# Designing an antibody against an ArnR1-like winged helix domain

The target is an ArnR1-like winged helix-turn-helix domain-containing protein from the TACK group of archaea; the sequence may cover just one domain.

Target: MVDAMERRTRYDIYSDILETILRKGVSGITRISYGANLPVDRAKRAVAFLAERCLVKEEEYGGTRGYRLTARGGEFLQALKTVKKYLDSGLEE

The binder is an antibody Fv, with each chain numbered sequentially.

Starting design: VH: QVQLVQSGAEVRKPGASVTVSCKTSGYTSPHDRLVWVRQAPGQGLEWMGVINPLTGHSYFAQKFKGRVTLTRDTSTSTVFMELSSLRSDDTAIYYCARFIDPFGLEFGDEYDDFWGQGTLVTVSS VL: DIVMTQSPLSLPVTPGEAASISCRSSQSLLADEGKNYLDWYLQKPGQSPQLLIYLASNRATGVPHRFSGSGSGTEFTLKISRVEAEDVGVYYCMQDLSDDTFGQGTKVEIK

Structure prediction before any mutation:
Amino acid sequence: MVDAMERRTRYDIYSDILETILRKGVSGITRISYGANLPVDRAKRAVAFLAERCLVKEEEYGGTRGYRLTARGGEFLQALKTVKKYLDSGLEE
Amino acid sequence: QVQLVQSGAEVRKPGASVTVSCKTSGYTSPHDRLVWVRQAPGQGLEWMGVINPLTGHSYFAQKFKGRVTLTRDTSTSTVFMELSSLRSDDTAIYYCARFIDPFGLEFGDEYDDFWGQGTLVTVSS
Amino acid sequence: DIVMTQSPLSLPVTPGEAASISCRSSQSLLADEGKNYLDWYLQKPGQSPQLLIYLASNRATGVPHRFSGSGSGTEFTLKISRVEAEDVGVYYCMQDLSDDTFGQGTKVEIK
């Protein structure tokens, strides 16, 4: 049995991060942490995973690190939204 | 180079809906965002939400969720903002804007924003 | 939401005088290795807003050097070293760390 609405899944967290970057453009960890409602440590680990998969790209401007959405990242976000539609109650064949 | 041209003034009664369009010209990128801001008479600026005009992804301020819909028509490079269930306190000038992206400067972005001319929406009985 | 508070709300000036506008945020805007997510806008009479300063201290394209921004964390200042007639209008600070919020505006006018 699951109290499923109490916590986000890992993929919900990835979706929230990617939407934050889509919404704000190139974003540093603190903007991502704020936008995805995550502690900084968790945001760093999640972003590192997404960067390792080339779903975001680290950019540096004037000594500041930011992350932008890649084409793969946009496709991944869309795929996550599609999966969520099928898992939400009320969607039917 | 980027220009944002909005549709003309609208008058509506309470309970109705209104749609404001924003046509963009100039280049767009996967990082482009179009922001909607409103300003009631004699008041300050209020952020409403944002849309990526290429992908259609949007995000709304909590105050406007359920009443605002942002859509786009890529063939005309136009974004539409629809506000429903209008109240008299929705009377305002509605702006579309493209805010500066400080991290996008390496990609040839200018250090400047672009705003539409504004659209007055009047809600009165 | 992050609350932005400006002072003064009205600022009459004589051309050639310096002017100073304060903006305070309810939370620190300092993030991402030293960036302050604070922008300044000017809305001239009858016009749309336009960007003056981004990331607290950087002038937008074409903004005259008489405009300067400073501050960090929760306290920020916009200065105009020598006010000109074309500088009249309402000045807004905006935070860009989260969902954007604006200060109440500071109306600068010639007395």

The site includes a helical stretch bearing target Arg23 and Lys24, a loop around Val26, another helical stretch with Thr30, Arg31 and Tyr34, and the strands and adjoining helix from Tyr61 to Gln78. All structures and changes in binding here are computed, not measured.

Each trial mutates the working design, the best so far. Binder residues are marked heavy or light.

## The light-chain loops and CDR-H2

Trial 1. Light Glu33, in CDR-L1, rests against target Thr64. Does light Glu33Asp weaken the interaction?

Prediction: No, it is essentially unaffected. The shorter acid still reaches Thr64, so the extra length seems unnecessary. The mutation is not kept.

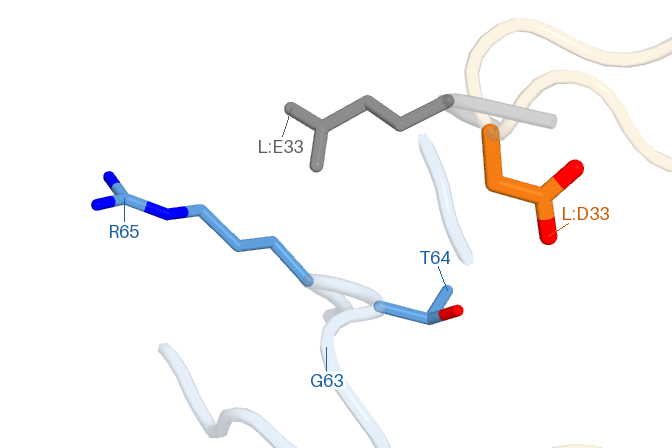
Light Glu33Asp near target Gly63, Thr64 and Arg65, with the old side chain gray, the new one orange and target residues blue. These views use one predicted model apiece and draw its polar contacts as dashes; the discussion ignores those that don't recur across predictions.

Trial 2. Heavy Asn52, in CDR-H2, grazes target Leu22, while light Asp99, in CDR-L3, forms a salt bridge with target Arg23. Suppose heavy Asn52Gly and light Asp99Gly were present. Would the antibody become a poorer binder?

Prediction: Yes, a poorer one, and both are dropped. The variant cannot be placed reliably on the target. Losing the salt bridge is a plausible cause, but either glycine could also loosen its loop.

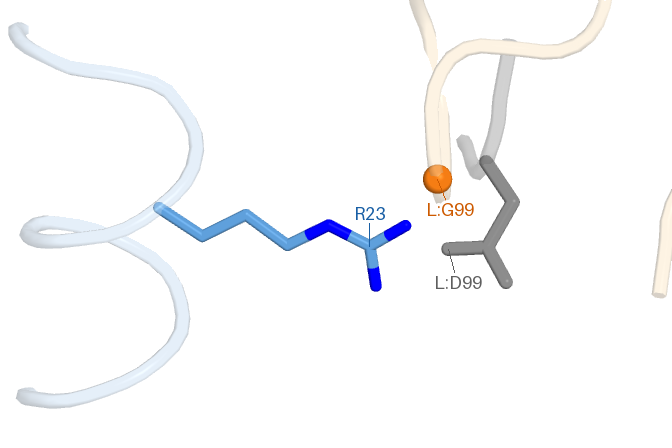
Light Asp99Gly beside target Arg23.

Trial 3. Heavy Tyr59, in CDR-H2, lies against target Arg23 and hydrogen-bonds to it. Is heavy Tyr59Glu likely to harm binding?

Prediction: Yes, likely harmful, so tyrosine stays. No dependable binding arrangement emerges. Although glutamate could pair with arginine, its charge apparently cannot replace a broad ring lying along that side chain.

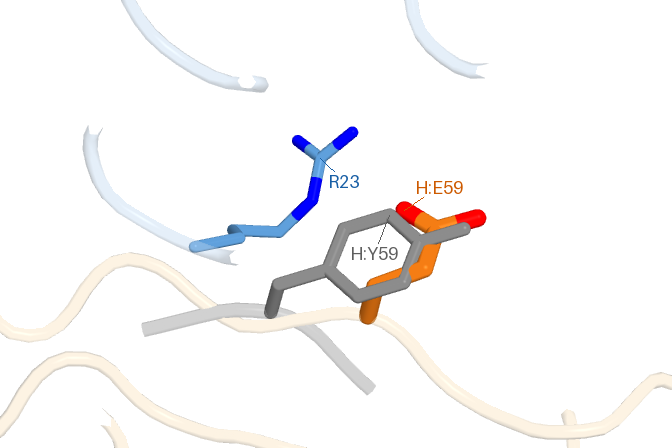
Heavy Tyr59Glu beside target Arg23.

Trial 4. Light Tyr37, in CDR-L1, and light Leu97, in CDR-L3, both press against target Arg31. Do light Tyr37His and Leu97Thr weaken the interaction?

Prediction: Yes, they weaken it and are discarded. The variant's position on the target is uncertain. Both replacements are smaller and more polar, which may leave Arg31 poorly enclosed, though their effects cannot be separated.

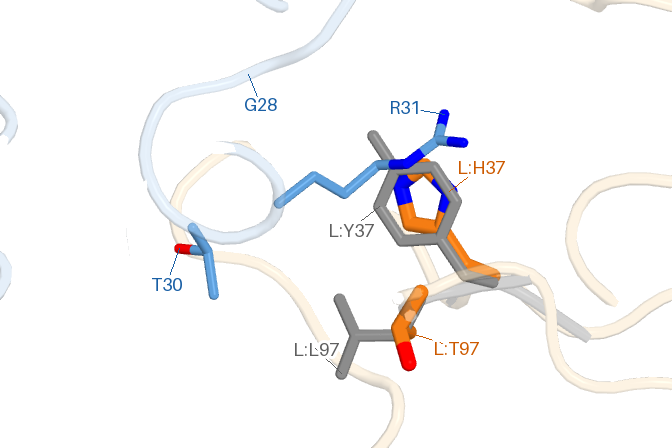
Light Leu97Thr and Tyr37His near target Gly28, Thr30 and Arg31, with the variant overlaid on the earlier pose.

Trial 5. Heavy Tyr59 meets target Arg23; light Ser98, in CDR-L3, touches target Tyr34 and makes a backbone hydrogen bond to target Lys24. Suppose heavy Tyr59Trp and light Ser98Met were present. Would binding be poorer?

Prediction: No, about as good as before, and neither is kept. Tryptophan covers Arg23 without the hydrogen bond, suggesting that the ring matters more than the hydroxyl. Methionine preserves the backbone bond but loses Tyr34, while light Asp32 gains a bond to the target Arg31 backbone. Opposing effects could be cancelling.

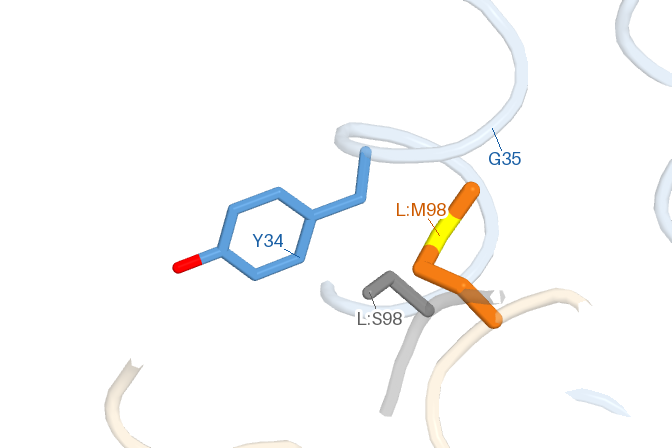
Light Ser98Met near target Tyr34 and Gly35.

## CDR-H3 and the surrounding loops

Trial 6. Heavy Asp101, in CDR-H3, only brushes target Val26. Is heavy Asp101Asn likely to harm binding?

Prediction: No, likely beneficial, and it enters the working design. Asparagine makes faint contact with target Lys24, Gly25 and Val26, too little to explain the gain. A neutral amide may suit this loop because it can donate hydrogen bonds and costs less to shield from water.

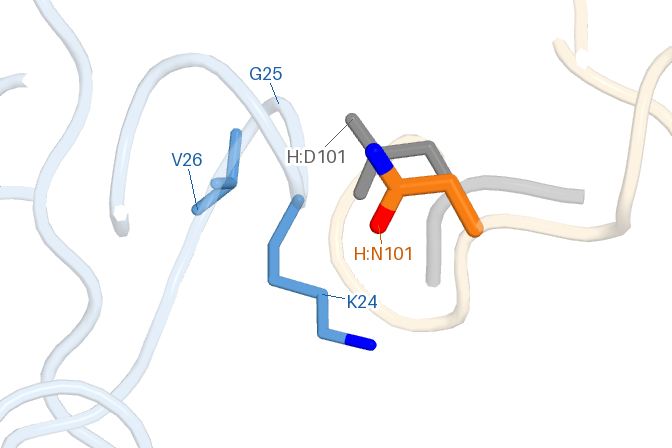
Heavy Asp101Asn beside target Lys24, Gly25 and Val26.

Trial 7. Heavy Tyr59 now touches target Glu19 as well as contacting and hydrogen-bonding to Arg23. Does heavy Tyr59Gln weaken the interaction?

Prediction: Yes, it weakens it, and tyrosine remains. Glutamine still touches Arg23 but loses Glu19 and the hydrogen bond. New contacts from heavy Trp47 and Phe103 do not compensate. With glutamate also unfavorable and tryptophan tolerated in a pair, this position seems to prefer an aromatic ring.

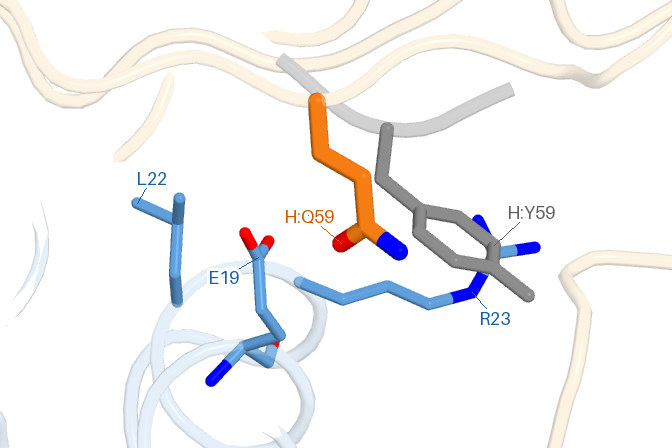
Heavy Tyr59Gln near target Glu19, Leu22 and Arg23.

Trial 8. Heavy Glu106, in CDR-H3, leans on target Tyr61, and light Lys35, in CDR-L1, on target Thr64. Suppose heavy Glu106Ile and light Lys35Asn were present. Would the antibody bind less well?

Prediction: No, about as well, so the working design stands. Isoleucine finds no lasting contact, whereas asparagine hydrogen-bonds to Thr64. Light Asp32 loses hydrogen bonds to target Ile29 and Thr30, so gains and losses may balance.

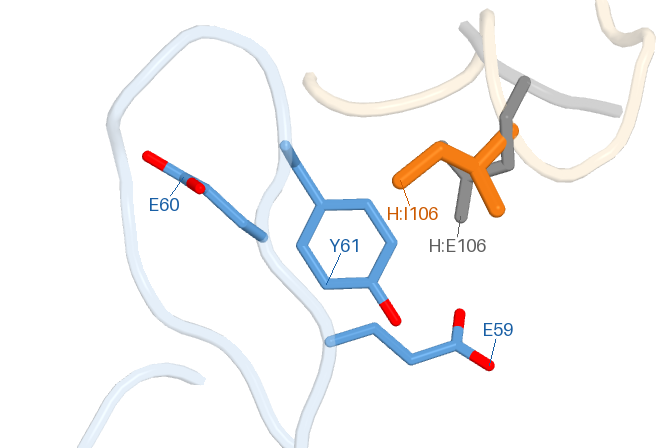
Heavy Glu106Ile near target Glu59, Glu60 and Tyr61.

## The loops around target Lys24 and Arg31

Trial 9. Light Ser98 contacts target Tyr34 and bonds through its backbone to target Lys24. Is light Ser98Gly likely to harm binding?

Prediction: No, likely beneficial, and glycine is carried forward. The backbone bond survives while the Tyr34 contact goes. Elsewhere, heavy Phe103 gains target Ser27 and light Asp32 eases off target Thr30. Since methionine showed no benefit in its pair, glycine's backbone freedom may be what helps CDR-L3 settle.

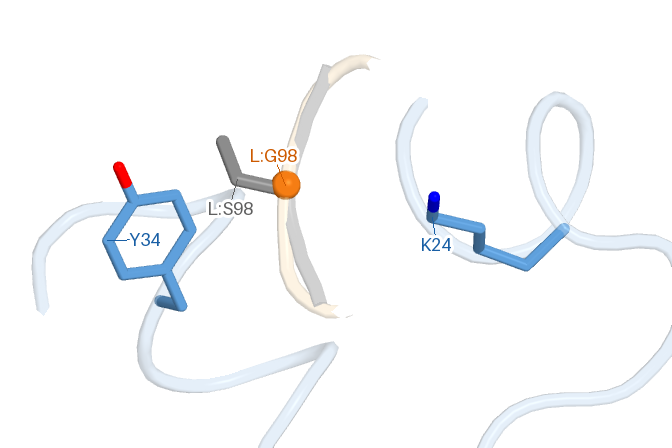
Light Ser98Gly near target Lys24 and Tyr34.

Trial 10. Heavy Leu105, in CDR-H3, has no persistent target contact; light Ala31, in CDR-L1, touches target Thr30. Do heavy Leu105Arg and light Ala31Leu weaken the interaction?

Prediction: No, the interaction tightens, and both are kept. Leucine spans target Thr30, Arg31 and Tyr34, while the new arginine finds no steady partner. Light Glu33 gains contact with Thr30, and a few contacts disappear, including heavy Tyr59's hydrogen bond to target Arg23. Greater nonpolar coverage of the helix is the likelier explanation, but neither mutation is tested alone.

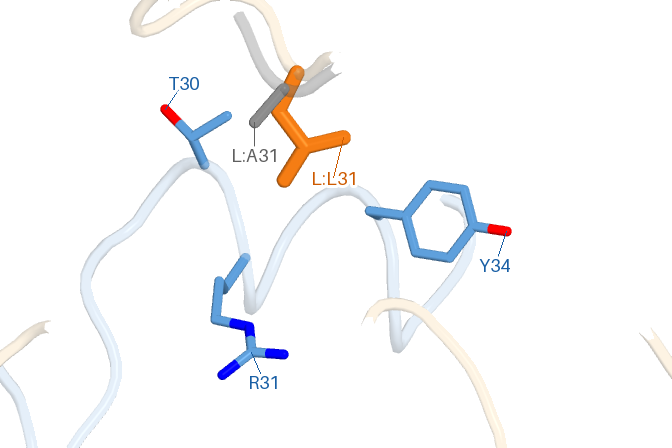
Light Ala31Leu against target Thr30, Arg31 and Tyr34, with the old binder overlaid on the new pose.

Trial 11. Light Asp32, in CDR-L1, now just skims target Thr30, and light Gly98 makes its backbone bond to target Lys24. Suppose light Asp32Leu and Gly98Tyr were present. Would the antibody become a poorer binder?

Prediction: Yes, a much poorer one, and both are rejected. Leucine remains marginal at Thr30. Tyrosine keeps the backbone bond and touches target Tyr34, but light Gln27 loses its hydrogen bond to that residue. A ring may crowd a spot that tolerated flexible methionine, though removing an acid near a basic surface could also contribute.

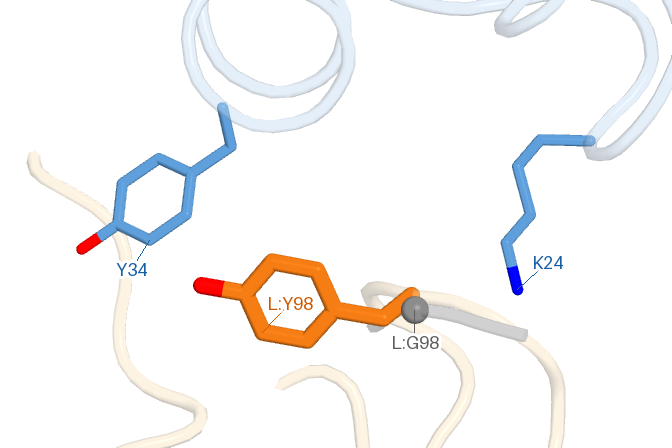
Light Gly98Tyr near target Lys24 and Tyr34.

Trial 12. Heavy Phe99, in CDR-H3, makes no sustained contact with the target. Is heavy Phe99Gln likely to harm binding?

Prediction: Yes, likely harmful, so phenylalanine stays. Glutamine has no steady contact either. Heavy Phe103 gains target Glu59, but heavy Asn101 loses a hydrogen bond to the target Val26 backbone, and heavy Arg105 approaches the like-charged target Arg31. The ring probably supports the loop's shape from within.

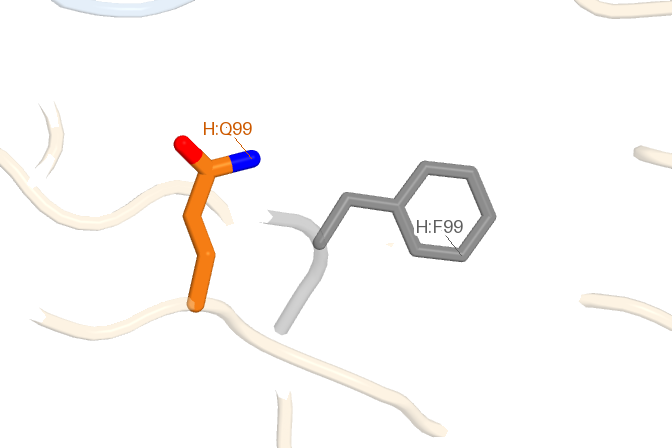
Heavy Phe99Gln, with the old binder overlaid on the new pose and no target residue close enough to draw.

Trial 13. Heavy Phe103, in CDR-H3, nestles against target Val26, Thr64, Arg65 and Gly66. Light Asp96, in CDR-L3, forms salt bridges and backbone hydrogen bonds with target Lys24 and Arg31. Do heavy Phe103Leu and light Asp96Thr weaken the interaction?

Prediction: Yes, greatly, and neither is kept. The antibody sits differently, with leucine against target Thr30 and Arg31 and threonine only grazing target Val40. The pair appears to remove both an aromatic and a charged anchor; their separate shares are unknown.

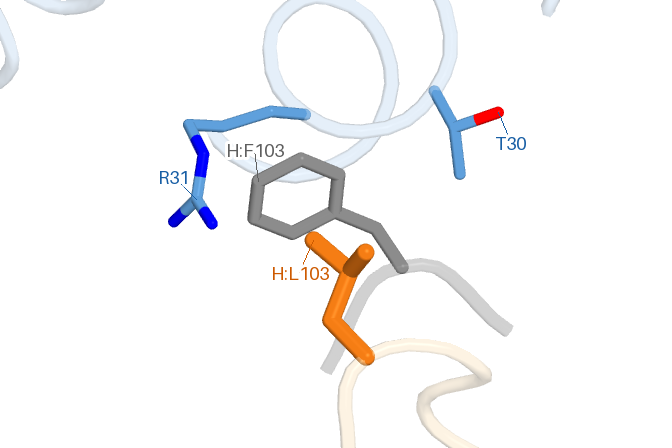
Heavy Phe103Leu near target Thr30 and Arg31, with the old binder overlaid on the new pose.

Trial 14. Light Asp100, in CDR-L3, forms a salt bridge with target Lys24. Suppose light Asp100Ser were present. Would binding be poorer?

Prediction: Yes, poorer, so aspartate remains. Serine is short and uncharged and hardly reaches Lys24. The lost charge pairing probably matters even though light Asp96 can also serve that lysine.

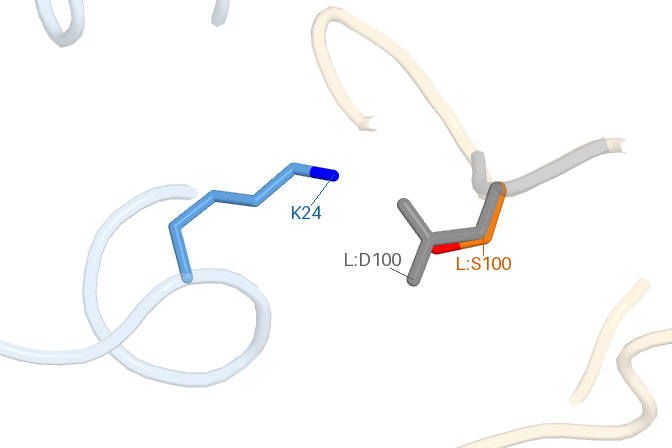
Light Asp100Ser beside target Lys24.

## The CDR-H1 and CDR-H2 edge

Trial 15. Heavy Thr55, in CDR-H2, touches target Ala71, and light Glu33 touches target Thr30. Are heavy Thr55Ile and light Glu33Asp likely to harm binding?

Prediction: No, likely beneficial, and both join the working design. Isoleucine covers target Leu69, Thr70 and Ala71, while aspartate stays at Thr30. Heavy His57 gains target Gln78, and heavy Phe103 gains target Tyr61. Light Glu33Asp was neutral alone, albeit in an earlier design, so isoleucine's larger nonpolar surface is the probable source.

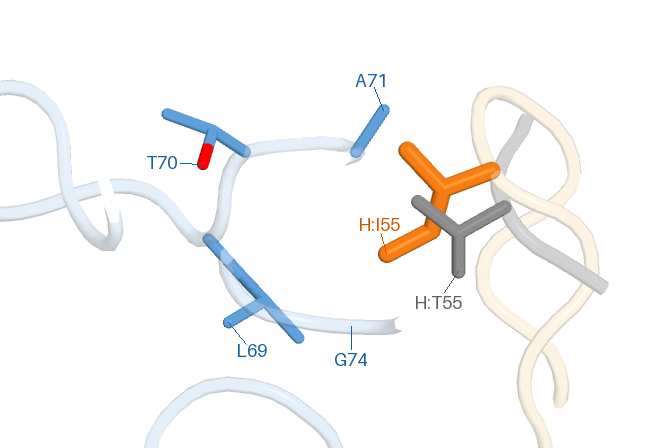
Heavy Thr55Ile near target Leu69, Thr70, Ala71 and Gly74.

Trial 16. Heavy Asn52 lightly contacts target Leu22 and Leu69. Does heavy Asn52His weaken the interaction?

Prediction: Yes, it weakens it and is dropped. Histidine only skims Leu22. Heavy His31 and Arg33 gain contacts, but heavy Asp32 loses its hydrogen bond to the target Val26 backbone and heavy Tyr59 loses Leu22. Glycine here was also part of an unfavorable pair, so asparagine's size and polarity may help position neighboring residues.

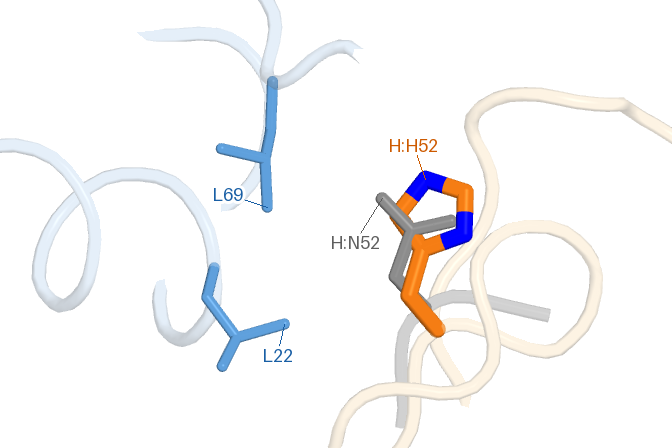
Heavy Asn52His near target Leu22 and Leu69.

Trial 17. Heavy Asp32, in CDR-H1, lies against target Gly25 and hydrogen-bonds to the target Val26 backbone. Suppose heavy Asp32Glu were present. Would the antibody become a poorer binder?

Prediction: No, about as good as before, and aspartate stays. Glutamate retains those interactions, extends over Val26 and forms a salt bridge with target Arg68, while heavy Phe103 gains target Ser27. The contacts do not explain the lack of benefit; ordering a longer side chain may offset it.

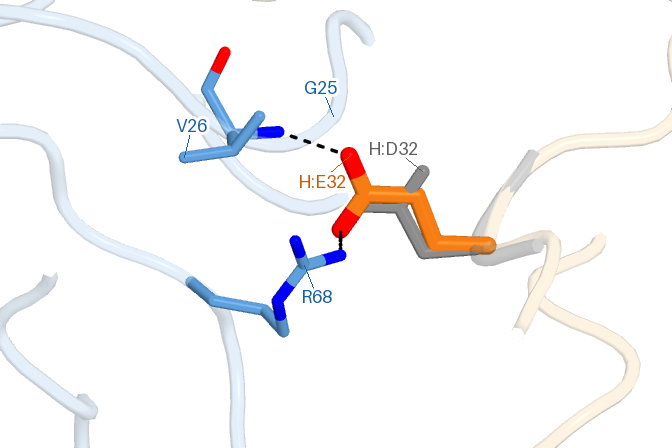
Heavy Asp32Glu near target Gly25, Val26 and Arg68.

## What the target wants from a binder

The best design comes from trial 15. It carries heavy Thr55Ile, Asp101Asn and Leu105Arg, and light Ala31Leu, Glu33Asp and Ser98Gly. Its interface is modelled with confidence, and it is predicted to bind far better than the start.

Final design: VH: QVQLVQSGAEVRKPGASVTVSCKTSGYTSPHDRLVWVRQAPGQGLEWMGVINPLIGHSYFAQKFKGRVTLTRDTSTSTVFMELSSLRSDDTAIYYCARFINPFGREFGDEYDDFWGQGTLVTVSS VL: DIVMTQSPLSLPVTPGEAASISCRSSQSLLLDDGKNYLDWYLQKPGQSPQLLIYLASNRATGVPHRFSGSGSGTEFTLKISRVEAEDVGVYYCMQDLGDDTFGQGTKVEIK

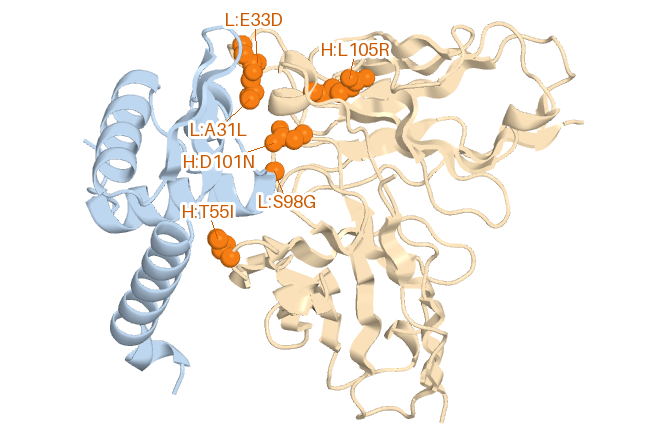
The final complex, with the target pale blue, the binder pale orange and side chains that differ from the start as orange spheres.

The predictions favor acids facing the target's basic patch: light Asp96 for Lys24 and Arg31, light Asp99 for Arg23, and light Asp100 for Lys24. Only Asp100 is tested alone. They also favor aromatic rings at heavy 59, along target Arg23, and probably at heavy 103, between target Val26 and the strands, and light 37, against target Arg31.

Around these anchors, they favor branched nonpolar side chains at light 31, over target Thr30, Arg31 and Tyr34, and at heavy 55, over target Leu69 to Ala71, although each arrives with a second mutation. Neutral asparagine suits heavy 101 beside the target Val26 backbone, and glycine suits light 98, where the bond to target Lys24 needs only the backbone.

The predictions argue against removing the CDR-L3 acids, replacing the ring at heavy 59 with a flexible polar side chain and, less certainly, putting a bulky ring at light 98. They also favor preserving heavy Phe99 and Asn52, which touch the target little or not at all but appear to hold the contacting loops in shape.